# Side-chain requirements of a minibinder against a predicted bacterial acetyltransferase

The binder covered a mostly helical surface near the N-terminus of its target, a predicted bacterial acetyltransferase. Prolines and alanines formed a nonpolar patch there, bordered by glutamates, lysines and small polar residues.

Target sequence: MNIEKLEKHPHLVPEIAEMLQAQWSDLTRWSSASEIAERLARRNSGLNKEFTLLILADDGRVSGTVSVMLYELNDIQERQYWLGEVFTPLAYRGRGIATQLIKAGIEQCRQFGISHLYLYTPDQQALYRKLGWHEIEQRQVSGEQVSVMQLTLHP

Starting binder, 93 residues: MRLPFGVSEEAFEEYFRERGLSDEDAALYIRLQGLVYMALRKNPGKLPKDADEFLDGMRKSGLFKIAEKLKDSPEAREIAKLVYADVMEAESR

Computed backbone of the complex, before any changes:
């Protein structure tokens, strides 16, 4: 499977925006496909070391995504870079797609010189621990208890 | 030459260099590509006739914050025209 940068496939922005909206429409930030598309498109520039990676299935459909973005939670200034928008459609699950994408995102962050990568998750703590993340706190995000997790990246 | 989809990083950078685009202008180009495609998806039977109509539609919709930033920048409008032309040509194939 080949990992692609969304910036090289601008025609896929609508499909990904709609997929993310469908998955997380109960969260305000993901309730509008147009607003999601604007953020995807802005991050494609790479000027802020933000990006989205994807894998295409044989039928040309997006089989998975991962994004790295600035300040998904913005209350602590030293927590700059956040992994999120990790999504694999049901039809493509069980093939290691999410793990491949997360590992590629980590490598891209390392190449950008990013020292710490954050995420929050209500229910995927075991997955991220296997990948080297550790919990640094628990808090409420959008009315849901989540773990905030940190990965330290080595050059 | 138009950028084909799936081009190498070097080809992408060469395209912007050949046109004399600053890093900021290249970033704007890339950002606008996705938004043109999103607009095409939302309104497949009613295409803007040119980049100015596209930008005006984005501004009036209130859906894309970039449209407010473009209203005072002739350079940004020229980048928008380039993007729109490139996307429309790619979609006519």
């Amino acid at each position: 499977m080949n990992i692609e940068k969304l910036e090289k496939h601008p025609h896929l922005v609508p499909e990904i925006a709609e997929m993310l909206q469908a998955q997380w429409s109960d969260l305000t930030r993901w309730s509008s496909a147009s607003e999601i598309a604007e953020r995807l498109a802005r991050r494609n520039s790479g000027l802020n070391k933000e990006f989205t990676l994807l894998i295409l299935a044989d039928d040309g459909r997006v089989s998975g995504t991962v994004s790295v973005m600035l300040y998904e939670l913005n209350d602590i200034q030293e927590r700059q870079y956040w992994l999120g928008e990790v999504f694999t459609p049901l039809a493509y699950r069980g093939r290691g797609i999410a793990t491949q994408l997360i590992k590629a995102g980590i490598e891209q962050c390392r190449q950008f010189g990013i020292s710490h990568l954050y995420l929050y998750t209500p229910d995927q703590q075991a997955l991220y621990r296997k990948l080297g993340w550790h919990e640094i706190e628990q808090r409420q995000v959008s009315g849901e208890q989540v773990s905030v997790m940190q990965l330290t990246l080595h050059p | 030459m138009r950028l084909p989809f799936g081009v190498s990083e070097e080809a992408f950078e060469e395209y912007f260099r050949e046109r004399g685009l600053s890093d900021e202008d290249a970033a704007l180009y890339i950002r606008l590509q996705g938004l043109v495609y999103m607009a095409l998806r939302k309104n497949p039977g009613k295409l803007p006739k040119d980049a100015d109509e596209f930008l005006d539609g984005m501004r009036k919709s209130g859906l894309f914050k970039i449209a407010e930033k473009l209203k005072d920048s002739p350079e940004a409008r020229e980048i928008a025209k380039l993007v729109y032309a490139d996307v429309m040509e790619a979609e006519s194939r």

All structures and effects were computed, and none was confirmed by experiment. Each mutant was made from the template, meaning the best design at that point. Residues belong to the binder unless assigned to the target.

## 1. E9W + F64Y

Glu9, in helix 1, paired with target Lys5 near target Glu7, while the loop residue Phe64 lay against target Ser34 and Glu38. Here the mutations sharply lowered predicted binding. The mutant could not be placed reliably; either the lost charge pair or the added hydroxyl may have been responsible.

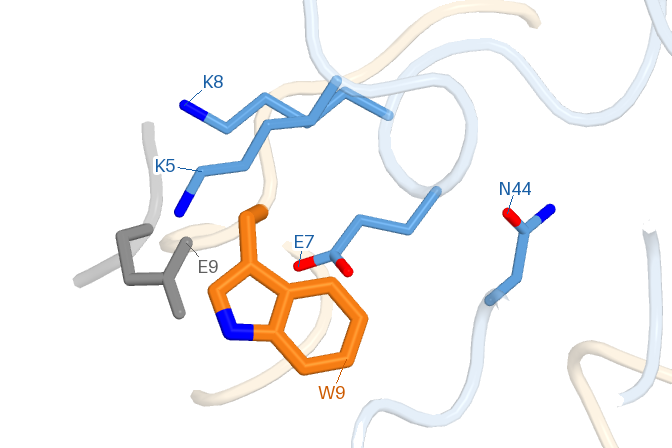
E9W beside target Lys5 and Glu7, with the old side chain gray, the new one orange and target residues blue. Here and below, any dashes link polar atoms that lie close in one sampled model; the discussion ignores those that don't recur across predictions.

## 2. A27Q + F64W

Ala27, in helix 2, touched target Leu47, and Phe64 covered target Ser34 and Glu38. The prediction for this pair: a much worse binder. Its contacts were uncertain, but both side chains had grown, making crowding plausible.

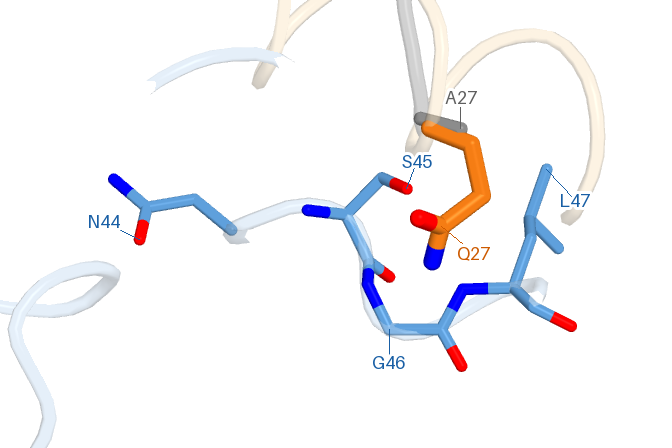
A27Q near target Ser45 and Leu47.

## 3. G6Q + E9I + Y37V + R41M

Gly6 grazed target Lys8, and Glu9 paired with target Lys5. In helix 2, Tyr37 covered target Pro10, His11 and Pro14, while Arg41 met target Pro14 and formed a salt bridge with target Glu18. Binding was modelled for the combination, which hurt it severely. No dependable arrangement emerged, perhaps because an aromatic surface and both charges were removed together.

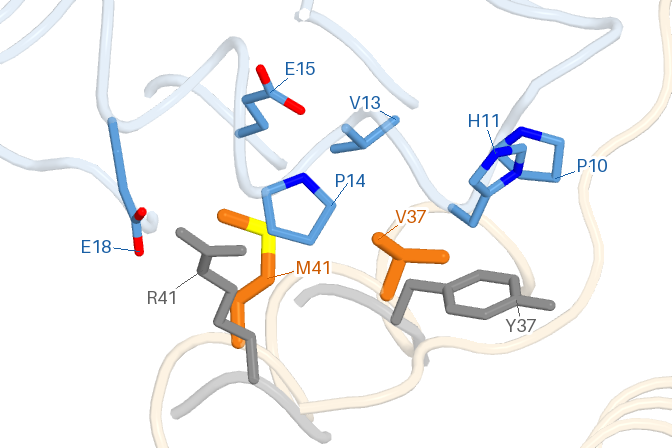
R41M and Y37V near target Pro10, His11, Pro14 and Glu18.

## 4. I30H + R31E + Y37I

Ile30 rested on target Asn44 and Ser45, and Tyr37 on the target's prolines. Arg31 lay along target Ala41 and Arg42 and paired with target Glu38. Bearing these helix 2 substitutions, the binder was predicted to bind less strongly. Its placement was unclear, although Glu31 may have been repelled by target Glu38.

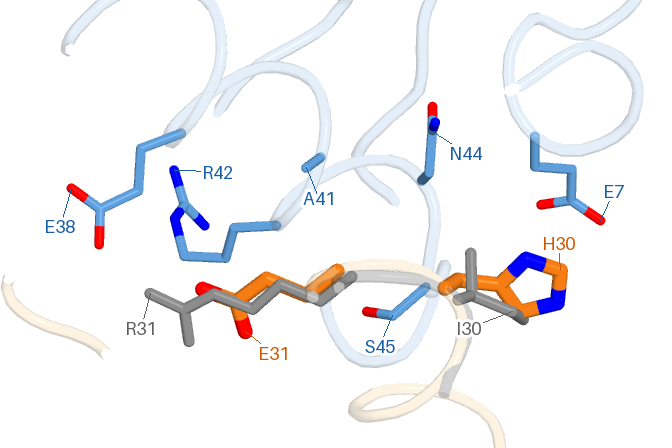
I30H and R31E near target Glu38, Arg42, Asn44 and Ser45.

## 5. K42R + L63M

Lys42, in helix 2, only brushed target Ser34, against which the loop residue Leu63 rested. Under these mutations, predicted affinity moved upward, and the mutant became the template. Met63 made a backbone-mediated hydrogen bond with target Ser34, while Arg42 lightly touched target Ala33 and Ser34. Unbranched methionine may have let the loop settle, but neither mutation was tested alone.

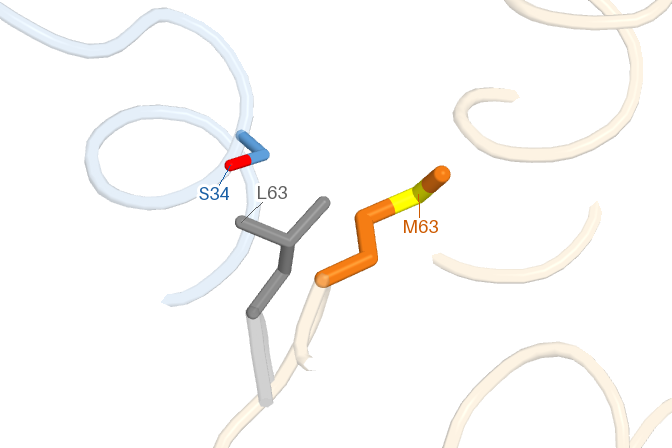
L63M beside target Ser34.

## 6. F5P + G34Q + R41Y

Phe5, in the N-terminal loop, lay on target Pro10. Gly34 scarcely reached target Pro10, Val13 and Ala41, and Arg41 engaged target Pro14 and Glu18. Introduced together, the mutations were a large setback for predicted binding. The new contacts were unresolved, leaving loss of the Phe5 ring as one possible cause.

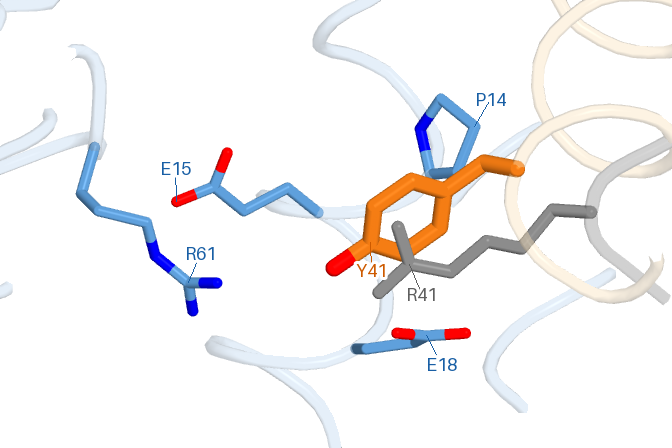
R41Y near target Pro14 and Glu18.

## 7. V7S + G34Q + R41Y

Val7 grazed target Lys8, Gly34 faced the target's nonpolar patch, and Arg41 paired with target Glu18. Here the mutations greatly lowered predicted binding, and no convincing complex formed. Phe5 was intact, so suspicion fell on the shared G34Q + R41Y, although each mutant also carried a loop change that could have mattered.

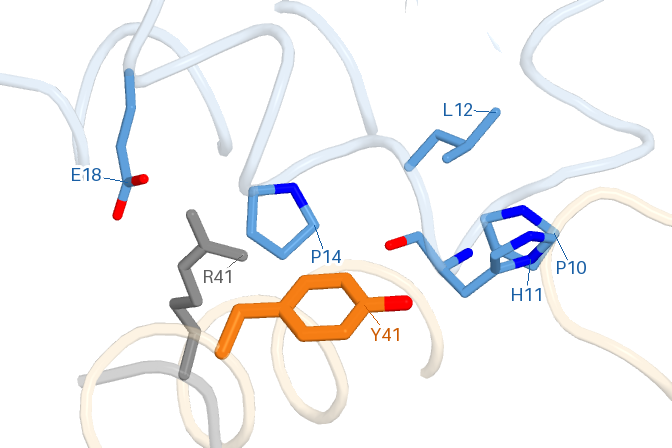
R41Y with target Pro10, His11, Pro14 and Glu18.

## 8. R31A + Q33L + R41N

In this template Arg31 lay on target Ala41 and Arg42 without its earlier salt bridge. Gln33 touched target Pro10, and Arg41 met target Pro14 and Glu18. The computed result: a far worse binder. Its position was undefined, possibly because shortening both arginines stripped contact surface from helix 2.

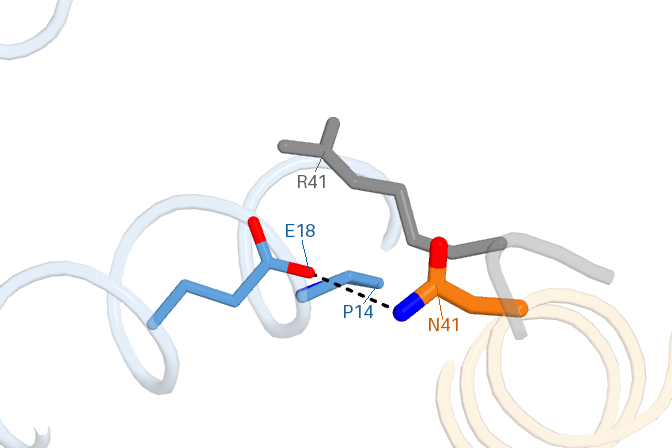
R41N beside target Pro14 and Glu18.

## 9. V7A + E9D + M38F + R41Y

Val7 brushed target Lys8, while Glu9 and Arg41 paired with target Lys5 and Glu18, respectively. Met38, in helix 2, sat on target Pro14, Ala33 and Ala37. Binding was modelled for this set, which helped it, and all four mutations entered the template.

Phe38 kept the methionine's contacts and added target Ala17 and Ser34, suggesting that a broad ring suited this floor of small residues. Tyr41 lay against target Pro14 and Glu18, while Arg42 took over the salt bridge to the latter. Asp9 paired with target Lys8, still near target Glu7, and Ala7 remained peripheral. Tyrosine was thus acceptable at binder position 41, though the gain belonged to the whole set.

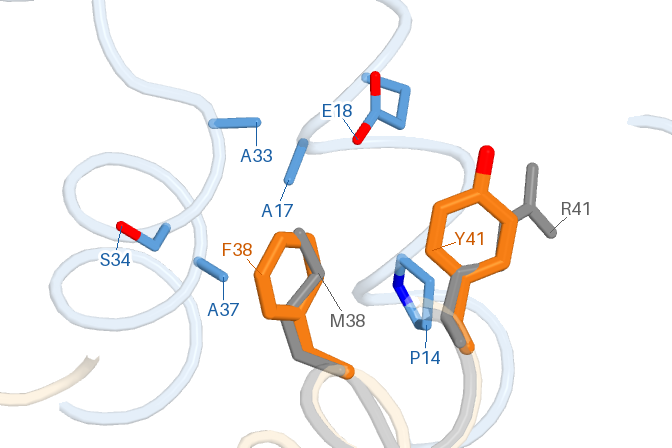
M38F and R41Y with target Pro14, Ala17, Glu18, Ala33, Ser34 and Ala37.

## 10. A7E + F12Q + I30V + F64Y

Ala7 skimmed target Lys8, and Phe12 of helix 1 leaned on it. Ile30 met target Asn44 and Ser45, and Phe64 met target Ser34 and Glu38. Bearing these substitutions, the binder was expected to bind far less strongly. Its contacts could not be assigned; reduced nonpolar packing or the recurring F64Y may have contributed.

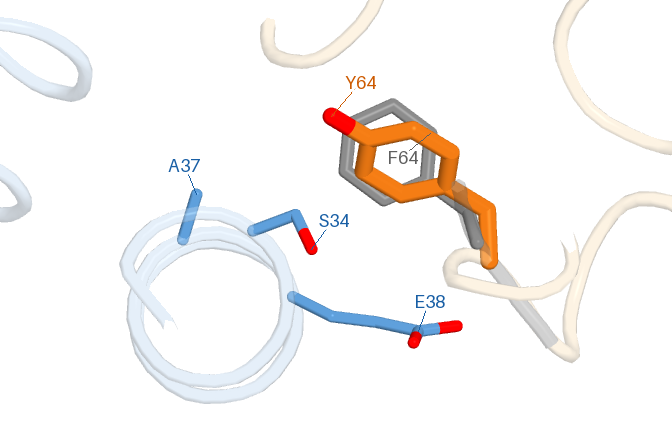
F64Y near target Ser34, Ala37 and Glu38.

## 11. G6Y + F12E + I30S + R42H

Gly6 now shared a backbone-to-backbone hydrogen bond with target Lys8, which Phe12 also touched. Ile30 met target Asn44 and Ser45, and Arg42 paired with target Glu18. Under these mutations, predicted affinity moved steeply downward, with no settled binding mode. The loop may have needed glycine's flexibility, and packing and a charge pair were probably lost as well.

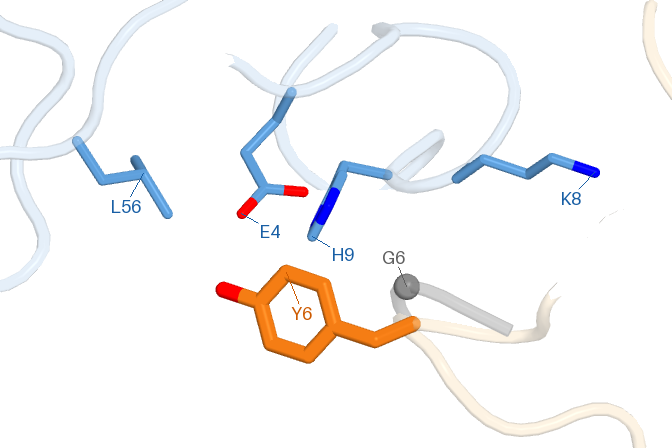
G6Y near target Lys8 and His9.

## 12. A7M + R31E + L35K + F38L

Ala7 grazed target Lys8, Arg31 lay on target Ala41 and Arg42, and Leu35 on target Glu38 and Ala41. Phe38 covered the target's alanine-rich patch. Introduced into the template, the mutations were a major setback for modelled binding. No trustworthy geometry resulted, perhaps because new charges and a smaller residue 38 disrupted the packing face of helix 2.

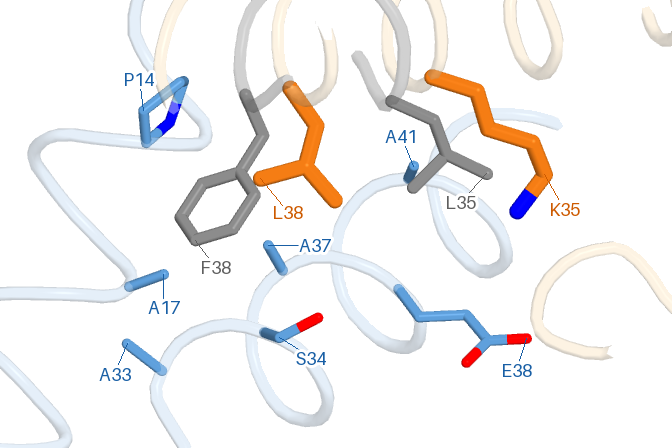
F38L and L35K near target Pro14, Ala37, Glu38 and Ala41.

## 13. F12N + R42V + F64W

Phe12 leaned on target Lys8, Arg42 paired with target Glu18, and Phe64 covered target Ser34 and Glu38. Here the mutations strongly lowered predicted binding. The complex was poorly defined, but valine could not have kept the salt bridge, and tryptophan may have been too bulky.

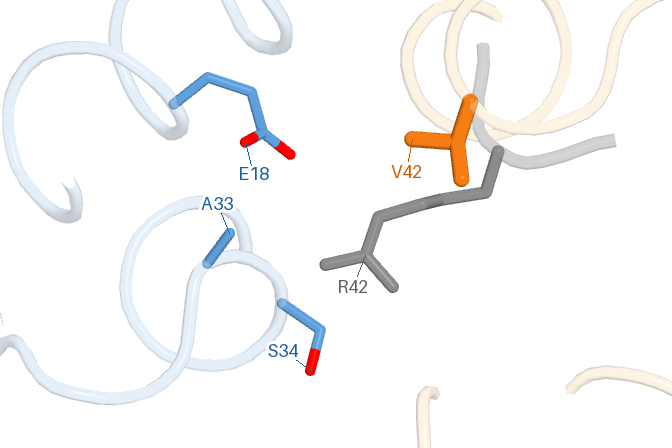
R42V near target Glu18, Ala33 and Ser34.

## 14. D9H + F64Y

Asp9 paired with target Lys8 near target Glu7, and Phe64 rested on target Ser34 and Glu38. The prediction: a much worse binder, with no reliable placement. Like the first mutant, it combined loss of the acid at binder position 9 with F64Y, so the two explanations remained entangled.

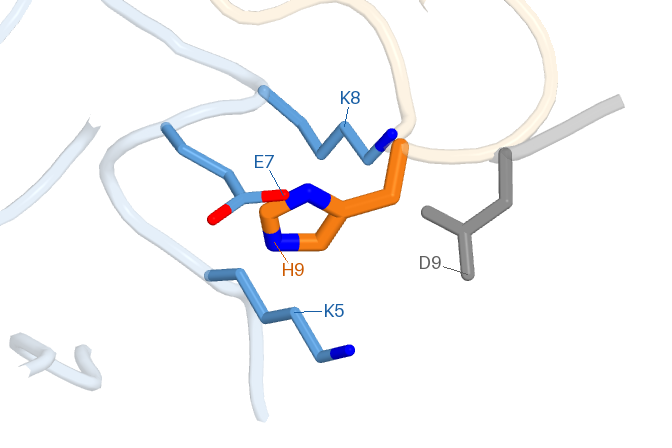
D9H near target Lys5, Glu7 and Lys8.

## 15. A11E + G34Q + V83A

Ala11 in helix 1 and Val83 in helix 5 had no persistent target contact, while Gly34 scarcely reached target Pro10, Val13 and Ala41. Binding was modelled for these mutations, which helped it, and all three were carried forward.

Gln34 packed against those same target residues and hydrogen-bonded to target Asn44. Ser8 gained a backbone hydrogen bond with target Lys8 and Ala27 reached target Ser45, whereas Ile30 lost touch with target Asn44. Glutamine plausibly filled space left by glycine, although indirect effects of the other mutations could not be excluded. Since G34Q and R41Y now coexisted, their earlier losses probably depended on the surrounding sequence.

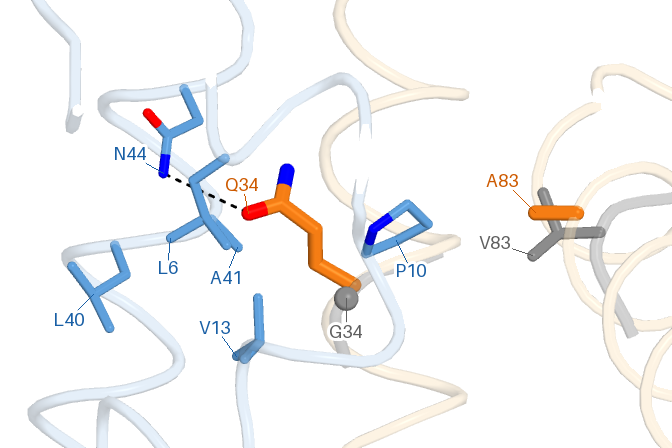
G34Q and V83A, with target Pro10, Val13, Ala41 and Asn44.

## 16. F5H + A7W + A27Q + F38I

Phe5 lay on target Pro10 and His11, and Ala7 had a backbone hydrogen bond with target Lys8. Ala27 touched target Ser45 and Leu47, and Phe38 covered the target's alanine-rich patch. Bearing these substitutions, the binder was predicted to bind much less strongly. Its contacts were indeterminate; branched isoleucine may have replaced the ring poorly, or the enlarged residues may have crowded the edges.

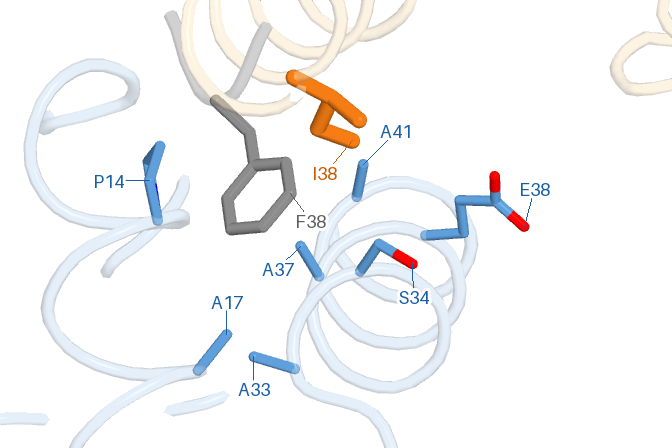
F38I near target Pro14, Ala17, Ala33 and Ala37.

## 17. P4V + I30F + F38K + Y41F

Pro4 brushed target Lys8, Ile30 touched target Ser45, Phe38 covered the target's alanines, and Tyr41 met target Pro14 and Glu18. Under these mutations, computed affinity moved far downward. No clear interface remained, and burying lysine against nonpolar residues was a likely, though unisolated, cause.

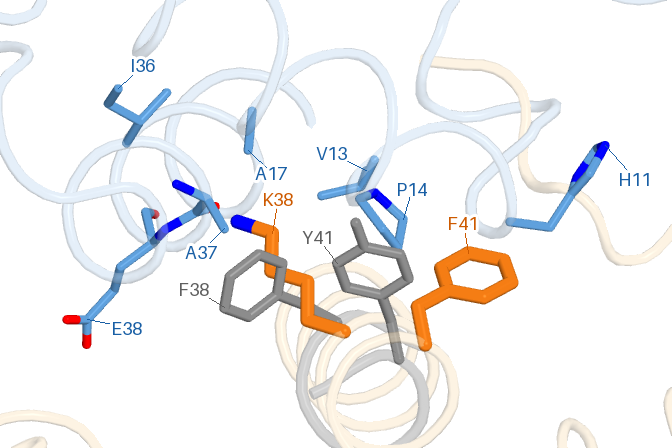
F38K and Y41F near target Pro14, Ala17 and Ala37.

## What the predictions favored

The best design was mutant 15, predicted to bind far better than the start. It carried V7A + E9D + A11E + G34Q + M38F + R41Y + K42R + L63M + V83A.

Final sequence: MRLPFGASDEEFEEYFRERGLSDEDAALYIRLQQLVYFALYRNPGKLPKDADEFLDGMRKSGMFKIAEKLKDSPEAREIAKLAYADVMEAESR

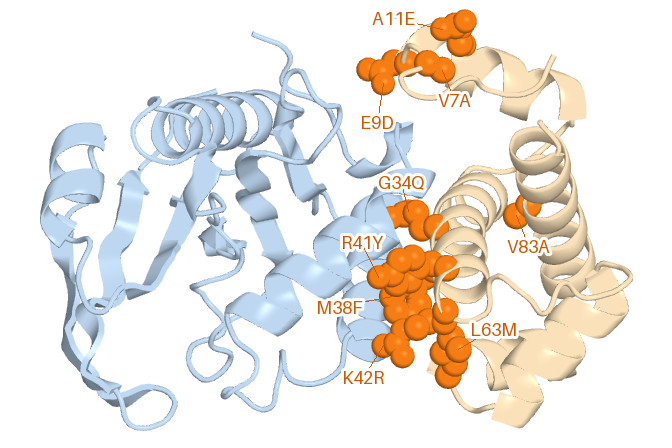
The final complex, with the target pale blue, the binder pale orange and side chains differing from the start as orange spheres.

Helix 2 carried most of the interface. The predictions favored aromatic Tyr37, Phe38 and Tyr41 over the target's prolines and alanines, Gln34 reaching target Asn44, and Arg42 opposite target Glu18. Small Ala27, aliphatic Ile30 and Leu35, and long Arg31 extended this face. On one flank, Phe5 covered target Pro10, while backbone hydrogen bonds from residues 6 to 8, Phe12 and acidic Asp9 held target Lys8; Asp9 also paired with target Lys5. On the other, Phe64 packing and backbone hydrogen bonds involving Lys65 and Ile66 engaged target Glu38.

The predictions disfavored mutants with tyrosine or tryptophan at binder position 64, leucine, isoleucine or lysine at 38, glutamine at 27, no acid at 9, or replacements for Ile30, Arg31 or Tyr37. Because mutations always came in groups, these were patterns to avoid provisionally, and the cost of each substitution alone remained unknown.